# Tuning a minibinder against bacterial 2-amino-4-hydroxy-6-hydroxymethyldihydropteridine pyrophosphokinase

Target, a folate biosynthesis enzyme: MARIALSLGSNLGNKRDNIAKALAALDQGGARIVACSADYRTEPWGSIDQDWFVNACAVAETDLTPGDLLALCLRVERELGRVREVRWGPRVIDIDIITYDDLQVGTPTLTLPHPYVAERAFVLLPLAEIAPELNVGGRSVADMLANVSANGIAKLP

Starting binder, 73 residues: QTLADRAEAAKSPEEAEEVLKLQREYQEQLDKFAKKVREQGGPLPEIQLAQQEQDQLYKSLLRDYYDRFVLPQ

Structure prediction before any mutation:
């Protein structure tokens, strides 16, 4: 049983519903959701923007290997995006693995911990809500969040 | 999309993996730029959107890799 942190994002369709559906599908597929953040919106304020993003994070437990977990994430993305997605366009859902216990993995298809979390306020803000003490590459989520700006990111009710 | 075109033209897992590596390098360069702009008090919302778009492109490239070289096996 491994403990994992996940980031979810959507910029197509009913974005909050997509995240909820993705979490349910991950749970059914072997990544049991233990905690889930609120949804957060990244926006240019005041524009009608069909490409704005909604982000959330989750902590889960799994018996899947890192490779099988990646395959699950990709499968959920494919299934939810099947009807509405255009190739290379906006996505119904993206699921990123942030951590898998304390493992370090460095392949072209899977990097653990996720390599760019320290510069992703739209990941750090929701992740800090549910796991502020989580260590990612030697730094806590709370510490990384203190070193970025969350301007333009709003917690949704 | 130049990297999307290269991914579509790739004939081996190794060629497609190189495209993923190049996209990661692009993401890294954008992050270095974002850090510099943040330290100087510059405009961050546009950079956050660009980061999300480049992260999304990586995920699309990864899905293409899996669809073509991993899942059919």
């Amino acid at each position: 049983m491994a403990r994992i942190a996940l980031s979810l994002g959507s910029n197509l369709g009913n974005k909050r519903d997509n995240i909820a559906k993705a979490l349910a599908a991950l749970d059914q597929g072997g990544a049991r959701i233990v905690a889930c953040s609120a949804d957060y919106r990244t926006e240019p304020w005041g524009s009608i923007d069909q490409d704005w993003f909604v982000n959330a994070c989750a902590v889960a437990e799994t018996d899947l290997t890192p490779g099988d977990l990646l395959a699950l994430c990709l499968r959920v993305e494919r299934e939810l995006g099947r009807v509405r997605e255009v190739r290379w366009g906006p996505r119904v859902i993206d699921i990123d693995i942030i951590t898998y216990d304390d493992l370090q993995v460095g392949t072209p298809t899977l990097t653990l911990p996720h390599p760019y979390v320290a510069e992703r306020a739209f990941v750090l803000l929701p992740l800090a809500e549910i796991a502020p003490e989580l260590n990612v590459g030697g730094r806590s989520v709370a510490d990384m969040l203190a070193n970025v700006s969350a301007n333009g990111i709003a917690k949704l009710p | 999309q130049t990297l999307a075109d290269r991914a579509e033209a790739a004939k081996s897992p190794e060629e497609a993996e190189e495209v993923l590596k190049l996209q990661r390098e692009y993401q890294e360069q954008l992050d270095k730029f974002a850090k510099k702009v943040r330290e100087q008090g510059g405009p961050l919302p546009e950079i956050q959107l660009a980061q999300q778009e480049q992260d999304q492109l990586y995920k699309s490239l990864l899905r293409d890799y899996y669809d073509r070289f991993v899942l059919p096996q």

All structures and binding changes here were computed, not measured at the bench.

The site mixed charged patches with exposed hydrophobic side chains. Binder helix 3 ran from target F53 and F122, past the target's acidic E77, D94 and D96, to target L70, L74 and R78. Helix 2 lay along target Y116, E119 and R120, while helices 1 and 3 both met the target loop carrying R87 and W88. Every substitution below was made in the binder.

## Trial 1

Together, L49->Y and K59->Q left predicted affinity about unchanged, so the starting design stayed.

Binder Y49 kept the leucine's contact with target F53 and added a hydrogen bond to the target D51 backbone. Binder K59 had formed salt bridges with target E77 and D96. Glutamine gave these up but hydrogen-bonded to target E77 and the I95 backbone, so either a neutral donor sufficed or the tyrosine compensated.

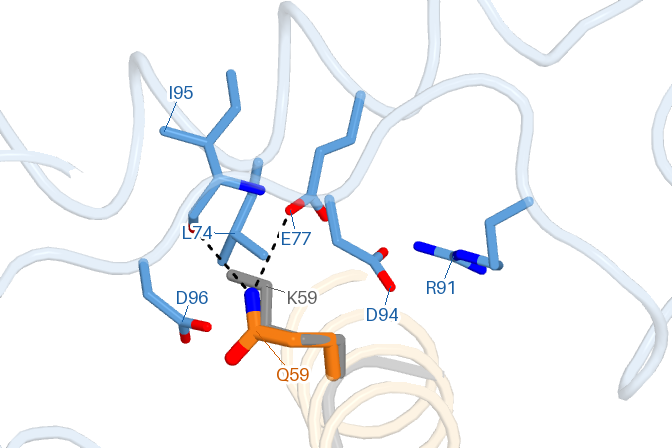
K59->Q near target E77, I95 and D96, with the old side chain gray, the new one orange and target residues blue. Each close-up shows one of several predicted models, with close polar atoms joined by dashes; some don't hold up in repeat predictions, and the text doesn't count them.

## Trial 2

The variant with A4->L, E8->A, D31->A and S60->N was a weaker predicted binder than the best design so far and was dropped.

The new alanines removed binder E8's hydrogen bond to target W88 and binder D31's salt bridge to target R120. Binder L4 and N60 preserved their predecessors' contacts, which makes the lost polar interactions the likelier cause.

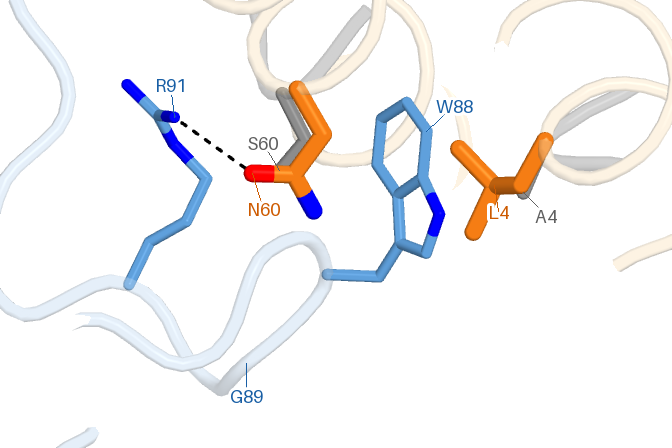
S60->N and A4->L beside target W88, G89 and R91.

## Trial 3

With D31->P, R38->P, L44->A and Y66->K introduced, the best design so far remained the better predicted binder by a wide margin.

The variant could not be placed reliably on the target. Prolines probably disrupted helix 2, besides removing the side chains that had paired with target R120 and E119. Lysine also put a charge where binder Y66 had rested against target L70 and L74.

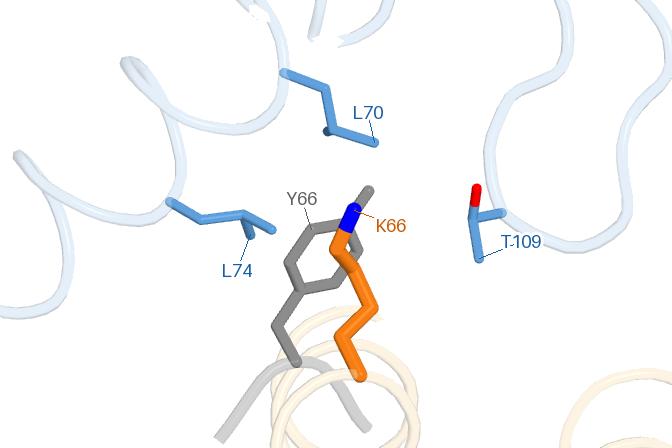
Y66->K with target L70, L74 and T109.

## Trial 4

A7->E plus E53->Q versus the best design so far: predicted to be much weaker, and discarded.

Binder A7 had only grazed target W88, whereas glutamate lay against it. Binder Q53 gained a hydrogen bond to target Q50, but helix 3 lost some contact with target R91, D94 and R120. A larger residue at position 7 may have disturbed the fit, though the contacts hardly explain so large a drop.

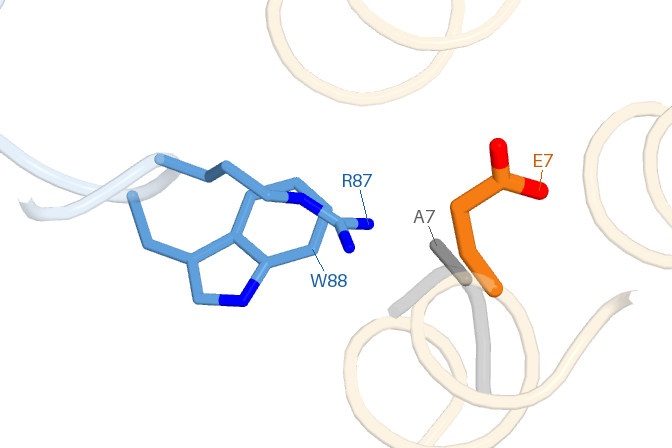
A7->E next to target R87 and W88.

## Trial 5

Combining D31->A, Q48->L, S60->D and L61->F did not appreciably alter modelled affinity, and none was kept.

Binder position 48 exchanged a hydrogen bond to the target N151 backbone for contact with target T42 and F122. Binder D60 and F61 stayed against target W88. The salt bridge from binder D31 to target R120 disappeared again, so it was apparently dispensable in this combination.

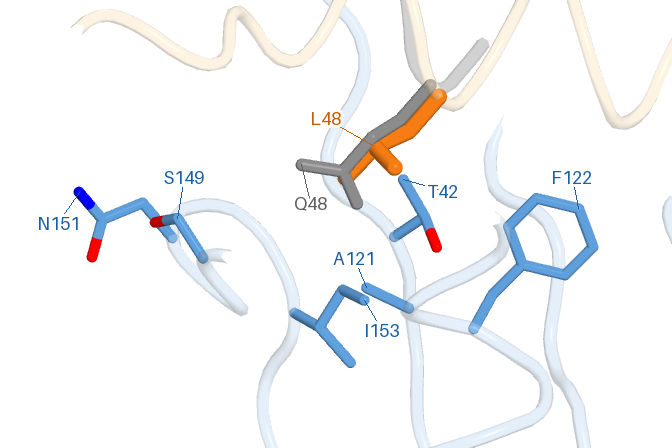
Q48->L among target T42, F122, N151 and I153.

## Trial 6

The E8->K and E28->R variant was predicted to bind about as well as the best design so far, which stayed in place.

Binder K8 still touched target W88, though without the glutamate's hydrogen bond, and binder R28 still touched target Y116. Tolerance of both reversals suggests that neither contact depended much on a negative charge.

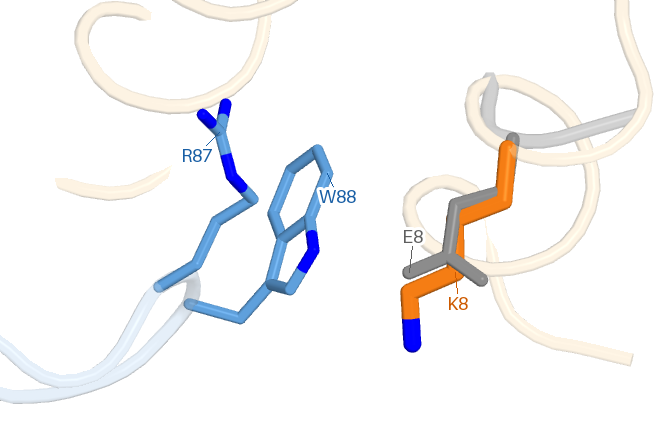
E8->K beside target R87 and W88.

## Trial 7

When Q48->W and Q52->F went in, the best design so far remained by far the better predicted binder.

No dependable binding mode emerged. Binder Q48 and Q52 had hydrogen-bonded to the target's N151 backbone and N55, respectively. Two bulky rings a helical turn apart may have crowded this end of the site while sacrificing those bonds.

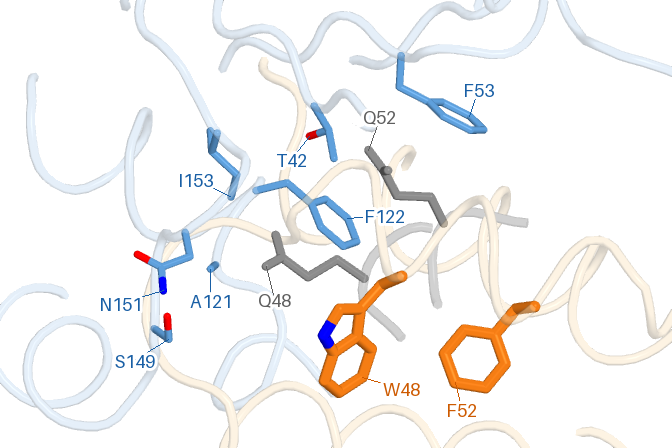
Q48->W and Q52->F near target F53, F122 and N151, with the variant laid onto the earlier design's pose.

## Trial 8

Q1->M plus D64->W versus the best design so far: equivalent in the prediction, and not adopted.

Binder position 1 made no lasting target contact in either form. Binder W64 lost the aspartate's salt bridge to target R87 but lay against both that arginine and target W88. The broad ring plausibly made up for the missing charge pair.

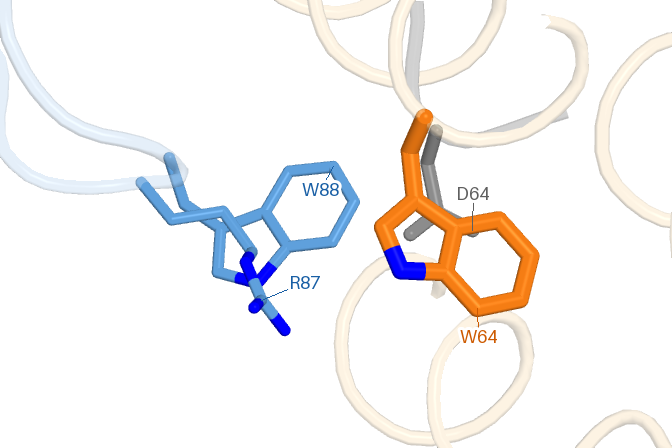
D64->W with target R87 and W88.

## Trial 9

The Q52->N and K59->E substitutions lowered predicted affinity and were set aside.

Binder K59's salt bridges and backbone hydrogen bond gave way to a negative charge near target D96. The shorter binder N52 left target F53 and F122 for W45, and the binder shifted. Since glutamine had been tolerated at position 59, repulsion from the acidic patch is a reasonable suspect, although it was not tested alone.

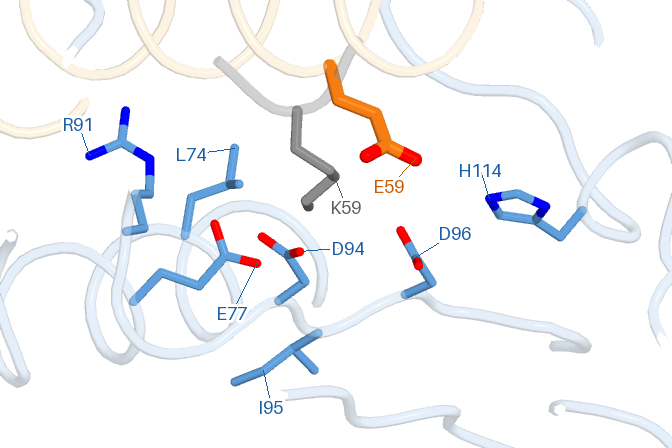
K59->E near target E77, D94 and D96.

## Trial 10

The variant carrying Q1->M, D31->P, R63->M and D67->K was a far weaker predicted binder than the best design so far and was dropped.

Its position on the target was too uncertain to read contacts from. Binder R63 and D67 had formed salt bridges with target E85 and R78, respectively, which neither replacement could reproduce. Proline in helix 2 offers another likely explanation.

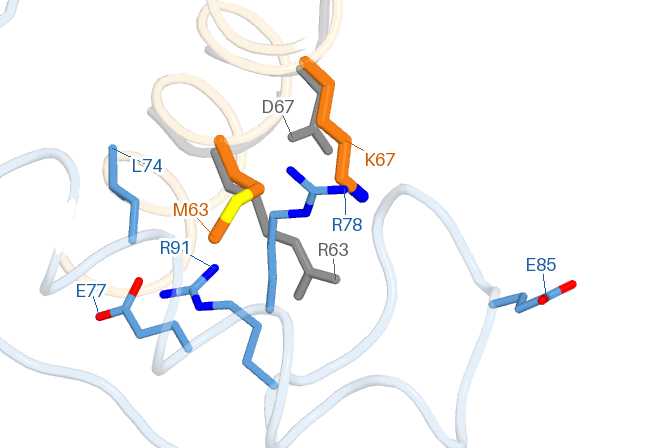
R63->M and D67->K with target R78, E85 and R91.

## Trial 11

With Q27->R and D31->A in place, the best design so far was still expected to be the better binder.

Binder R27 kept contact with target Y116 but brought a positive charge near target R120, just as binder D31's salt bridge to that arginine was removed. Adding a cation while deleting the neighbouring acid probably made this patch repulsive.

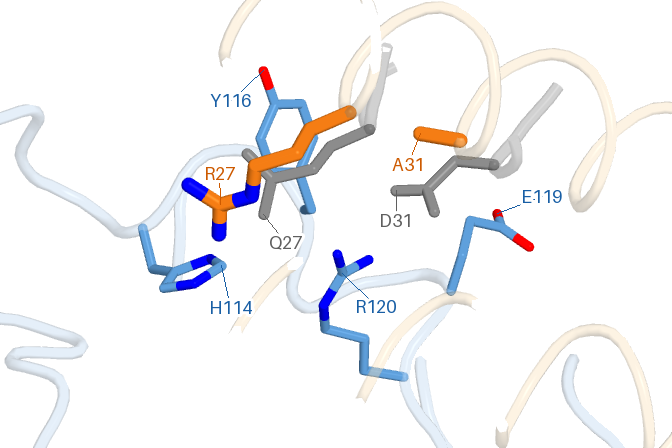
Q27->R and D31->A near target Y116, E119 and R120.

## Trial 12

E17->L plus Q51->M versus the best design so far: predicted to be stronger. Both substitutions were carried forward.

Binder L17 touched target P108, as the glutamate had. Binder M51 gave up a hydrogen bond to the target E119 backbone and nestled against target E119, R120 and F122, while binder Q48 switched to bonding with the target E119 and A121 backbones. Nonpolar side chains plausibly suited the proline and phenylalanine surfaces better, but the credit cannot be divided.

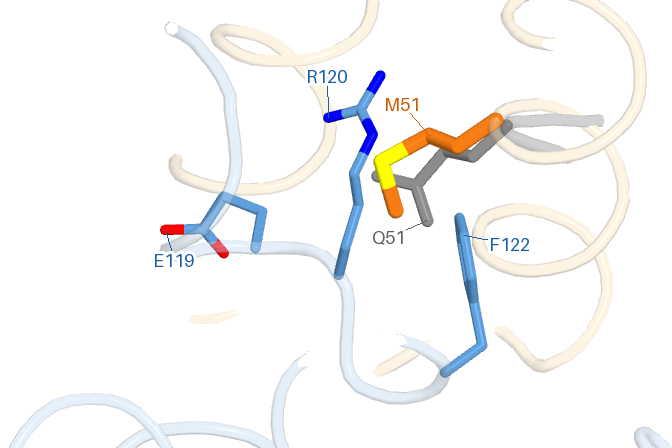
Q51->M among target E119, R120 and F122.

## Trial 13

Adding A7->I and L20->Y to that design sharply decreased predicted affinity, so neither was kept.

Binder I7 touched target W88, as alanine now did. Binder L20 had brushed target T109, whereas tyrosine found no consistent partner. These small differences do not explain the loss, though this was another large drop involving a bigger residue at position 7.

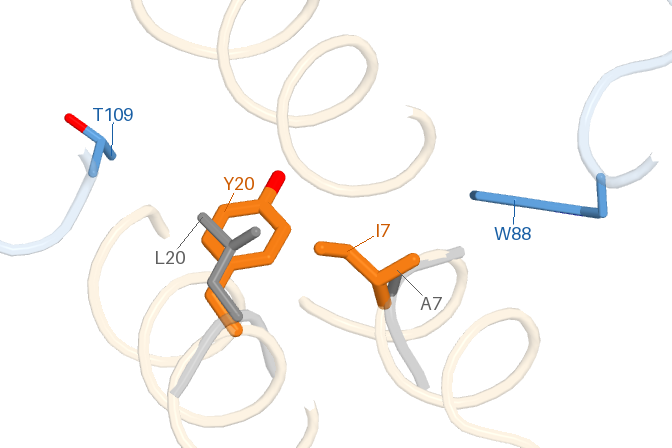
A7->I and L20->Y with target W88 and T109.

## Trial 14

The E28->M, Q48->I, L49->V and Q52->W variant was modelled as roughly equal to the best design so far and was not adopted.

The binder repositioned, bringing its I48 and W52 against target W45 in place of the glutamines' hydrogen bonds. Binder M28 and V49 had no steady partners. New hydrophobic contact may have balanced the losses, and an aromatic residue at position 52 was evidently tolerable in this setting.

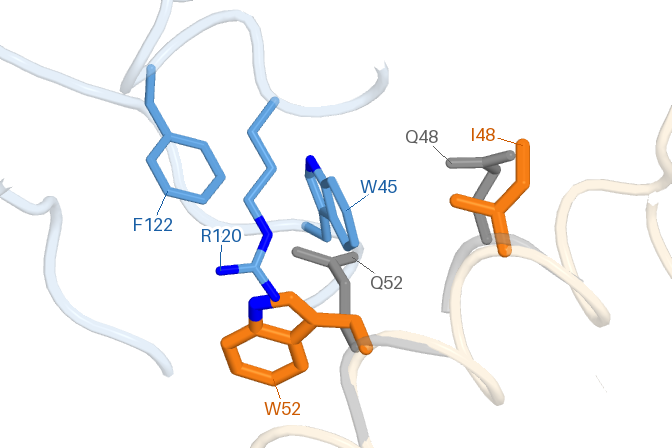
Q52->W and Q48->I near target W45, R120 and F122, with the old binder laid onto the new pose.

## Trial 15

When K35->R and Q48->R went in, the best design so far was matched in predicted binding and retained.

Binder R35 kept the lysine's contact with target E119. At binder position 48, hydrogen bonds moved from the target E119 and A121 backbones to those of S149 and N151, apparently an even trade.

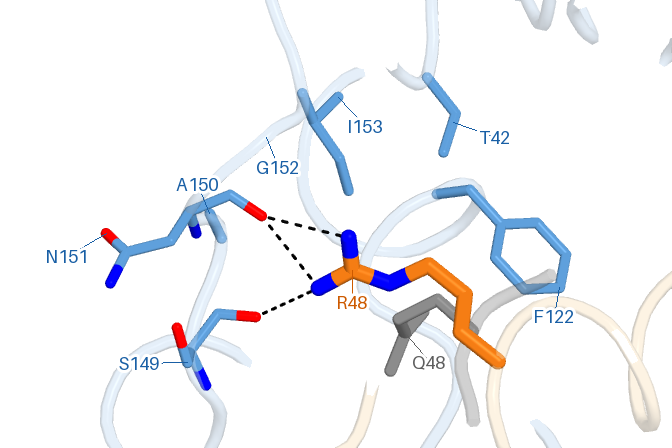
Q48->R near target F122, S149, N151 and I153.

## Trial 16

E46->T plus D64->E versus the best design so far: about the same computed binding, so nothing was carried forward.

Binder T46 stayed against target W45. Binder E64 preserved the salt bridge to target R87 and the contact with target W88, suggesting that this loop could accommodate a longer acid.

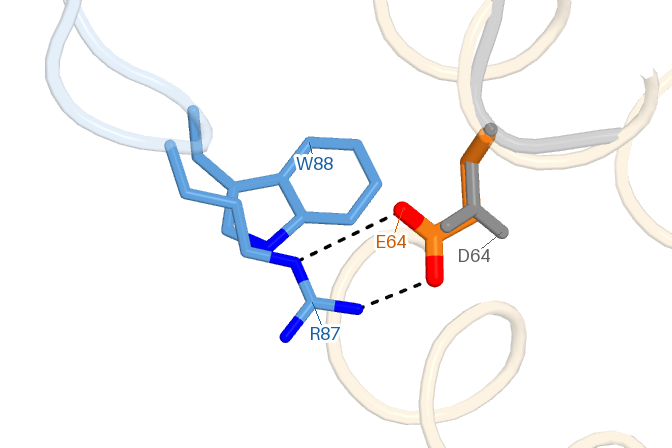
D64->E beside target R87 and W88.

## Trial 17

The combination of E28->W, D31->I, R63->Q and D64->W reduced predicted affinity and was discarded.

Binder positions 31, 63 and 64 lost salt bridges to target R120, E85 and R87, respectively, while new contacts formed with target P115 and L74. Other variants had tolerated losing the acid at 31 or 64, which points toward binder R63 or the cumulative loss of charge pairs.

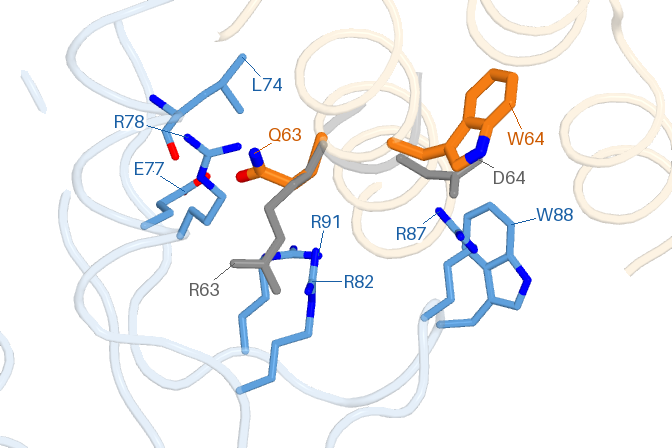
R63->Q and D64->W with target L74, R78, R87 and W88.

## Trial 18

The D31->R and D64->V variant was a predicted equal of the best design so far and did not replace it.

Both acids lost their salt bridges, but binder R31 hydrogen-bonded to the target P115 backbone and binder V64 still touched target W88. The binder also moved, letting its Y58 bond to the target P108 and T109 backbones, which may have compensated.

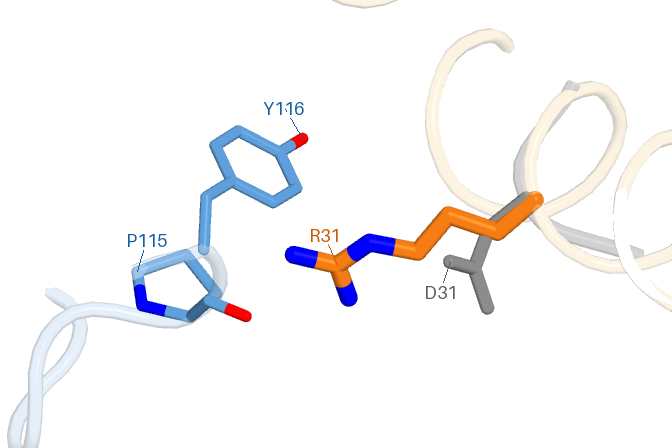
D31->R near target P115 and Y116, with the old binder laid onto the new pose.

## Trial 19

With Q27->M, E28->M, Q54->E and L71->F introduced, the best design so far was outperformed in predicted binding. All four were kept.

Binder L71 had scarcely reached target R78, whereas phenylalanine spread across target A71, L74, R75 and R78. Binder M27 and M28 lay against target Y116 and P115, respectively, and binder E54 had no stable target contact. The binder shifted, losing some helix 1 contact with target R87 and W88 as helix 2 gained contact around target P108. The ring's coverage of the target helix is an attractive explanation, but no variant isolated it.

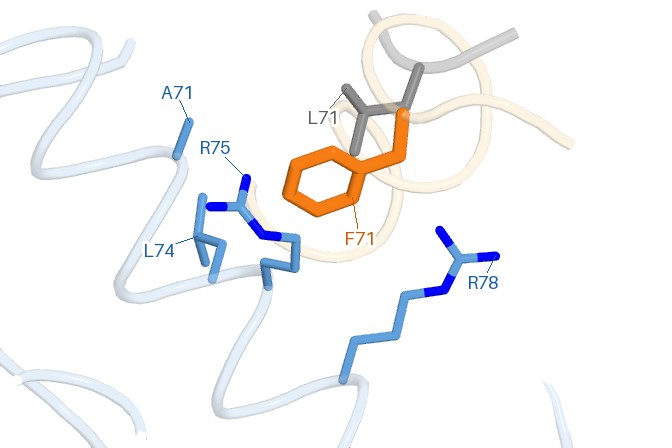
L71->F against target A71, L74, R75 and R78.

## The final design and what this target favors

The best design overall came from trial 19 and was predicted to bind far better than the start. It carried E17->L, Q27->M, E28->M, Q51->M, Q54->E and L71->F.

Final sequence: QTLADRAEAAKSPEEALEVLKLQREYMMQLDKFAKKVREQGGPLPEIQLAMQEEDQLYKSLLRDYYDRFVFPQ

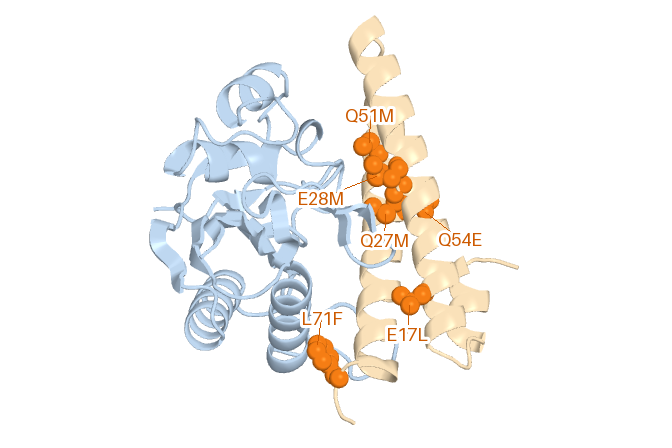
The whole final complex, with the target pale blue, the binder pale orange and side chains that differ from the start as orange spheres.

The predictions favored a charged centre flanked by nonpolar contacts, although every trial combined substitutions, so individual preferences remain inferences. In the final model, binder K59 and R63 supplied positive charge to target E77, D94 and D96. Binder D55, D64 and D67 paired with target arginines, binder R38 paired with target E119, and binder R24 and Y58 hydrogen-bonded to the target backbone around P108.

Around that centre, the favored side chains were hydrophobic or aromatic: binder L62, Y66 and F71 over target L74, and methionines at binder positions 27, 28 and 51 around target P115 and Y116. Binder positions 48 and 64 accepted varied chemistry, as did 31 in some combinations.

The predictions argued against prolines in helix 2, an acid at binder position 59, arginine at 27 without the acid at 31, paired aromatics at 48 and 52, and removing the charges at 31, 63 and 64 together. They also favored keeping binder A7 small and leaving binder R63, Y66 and D67 in place.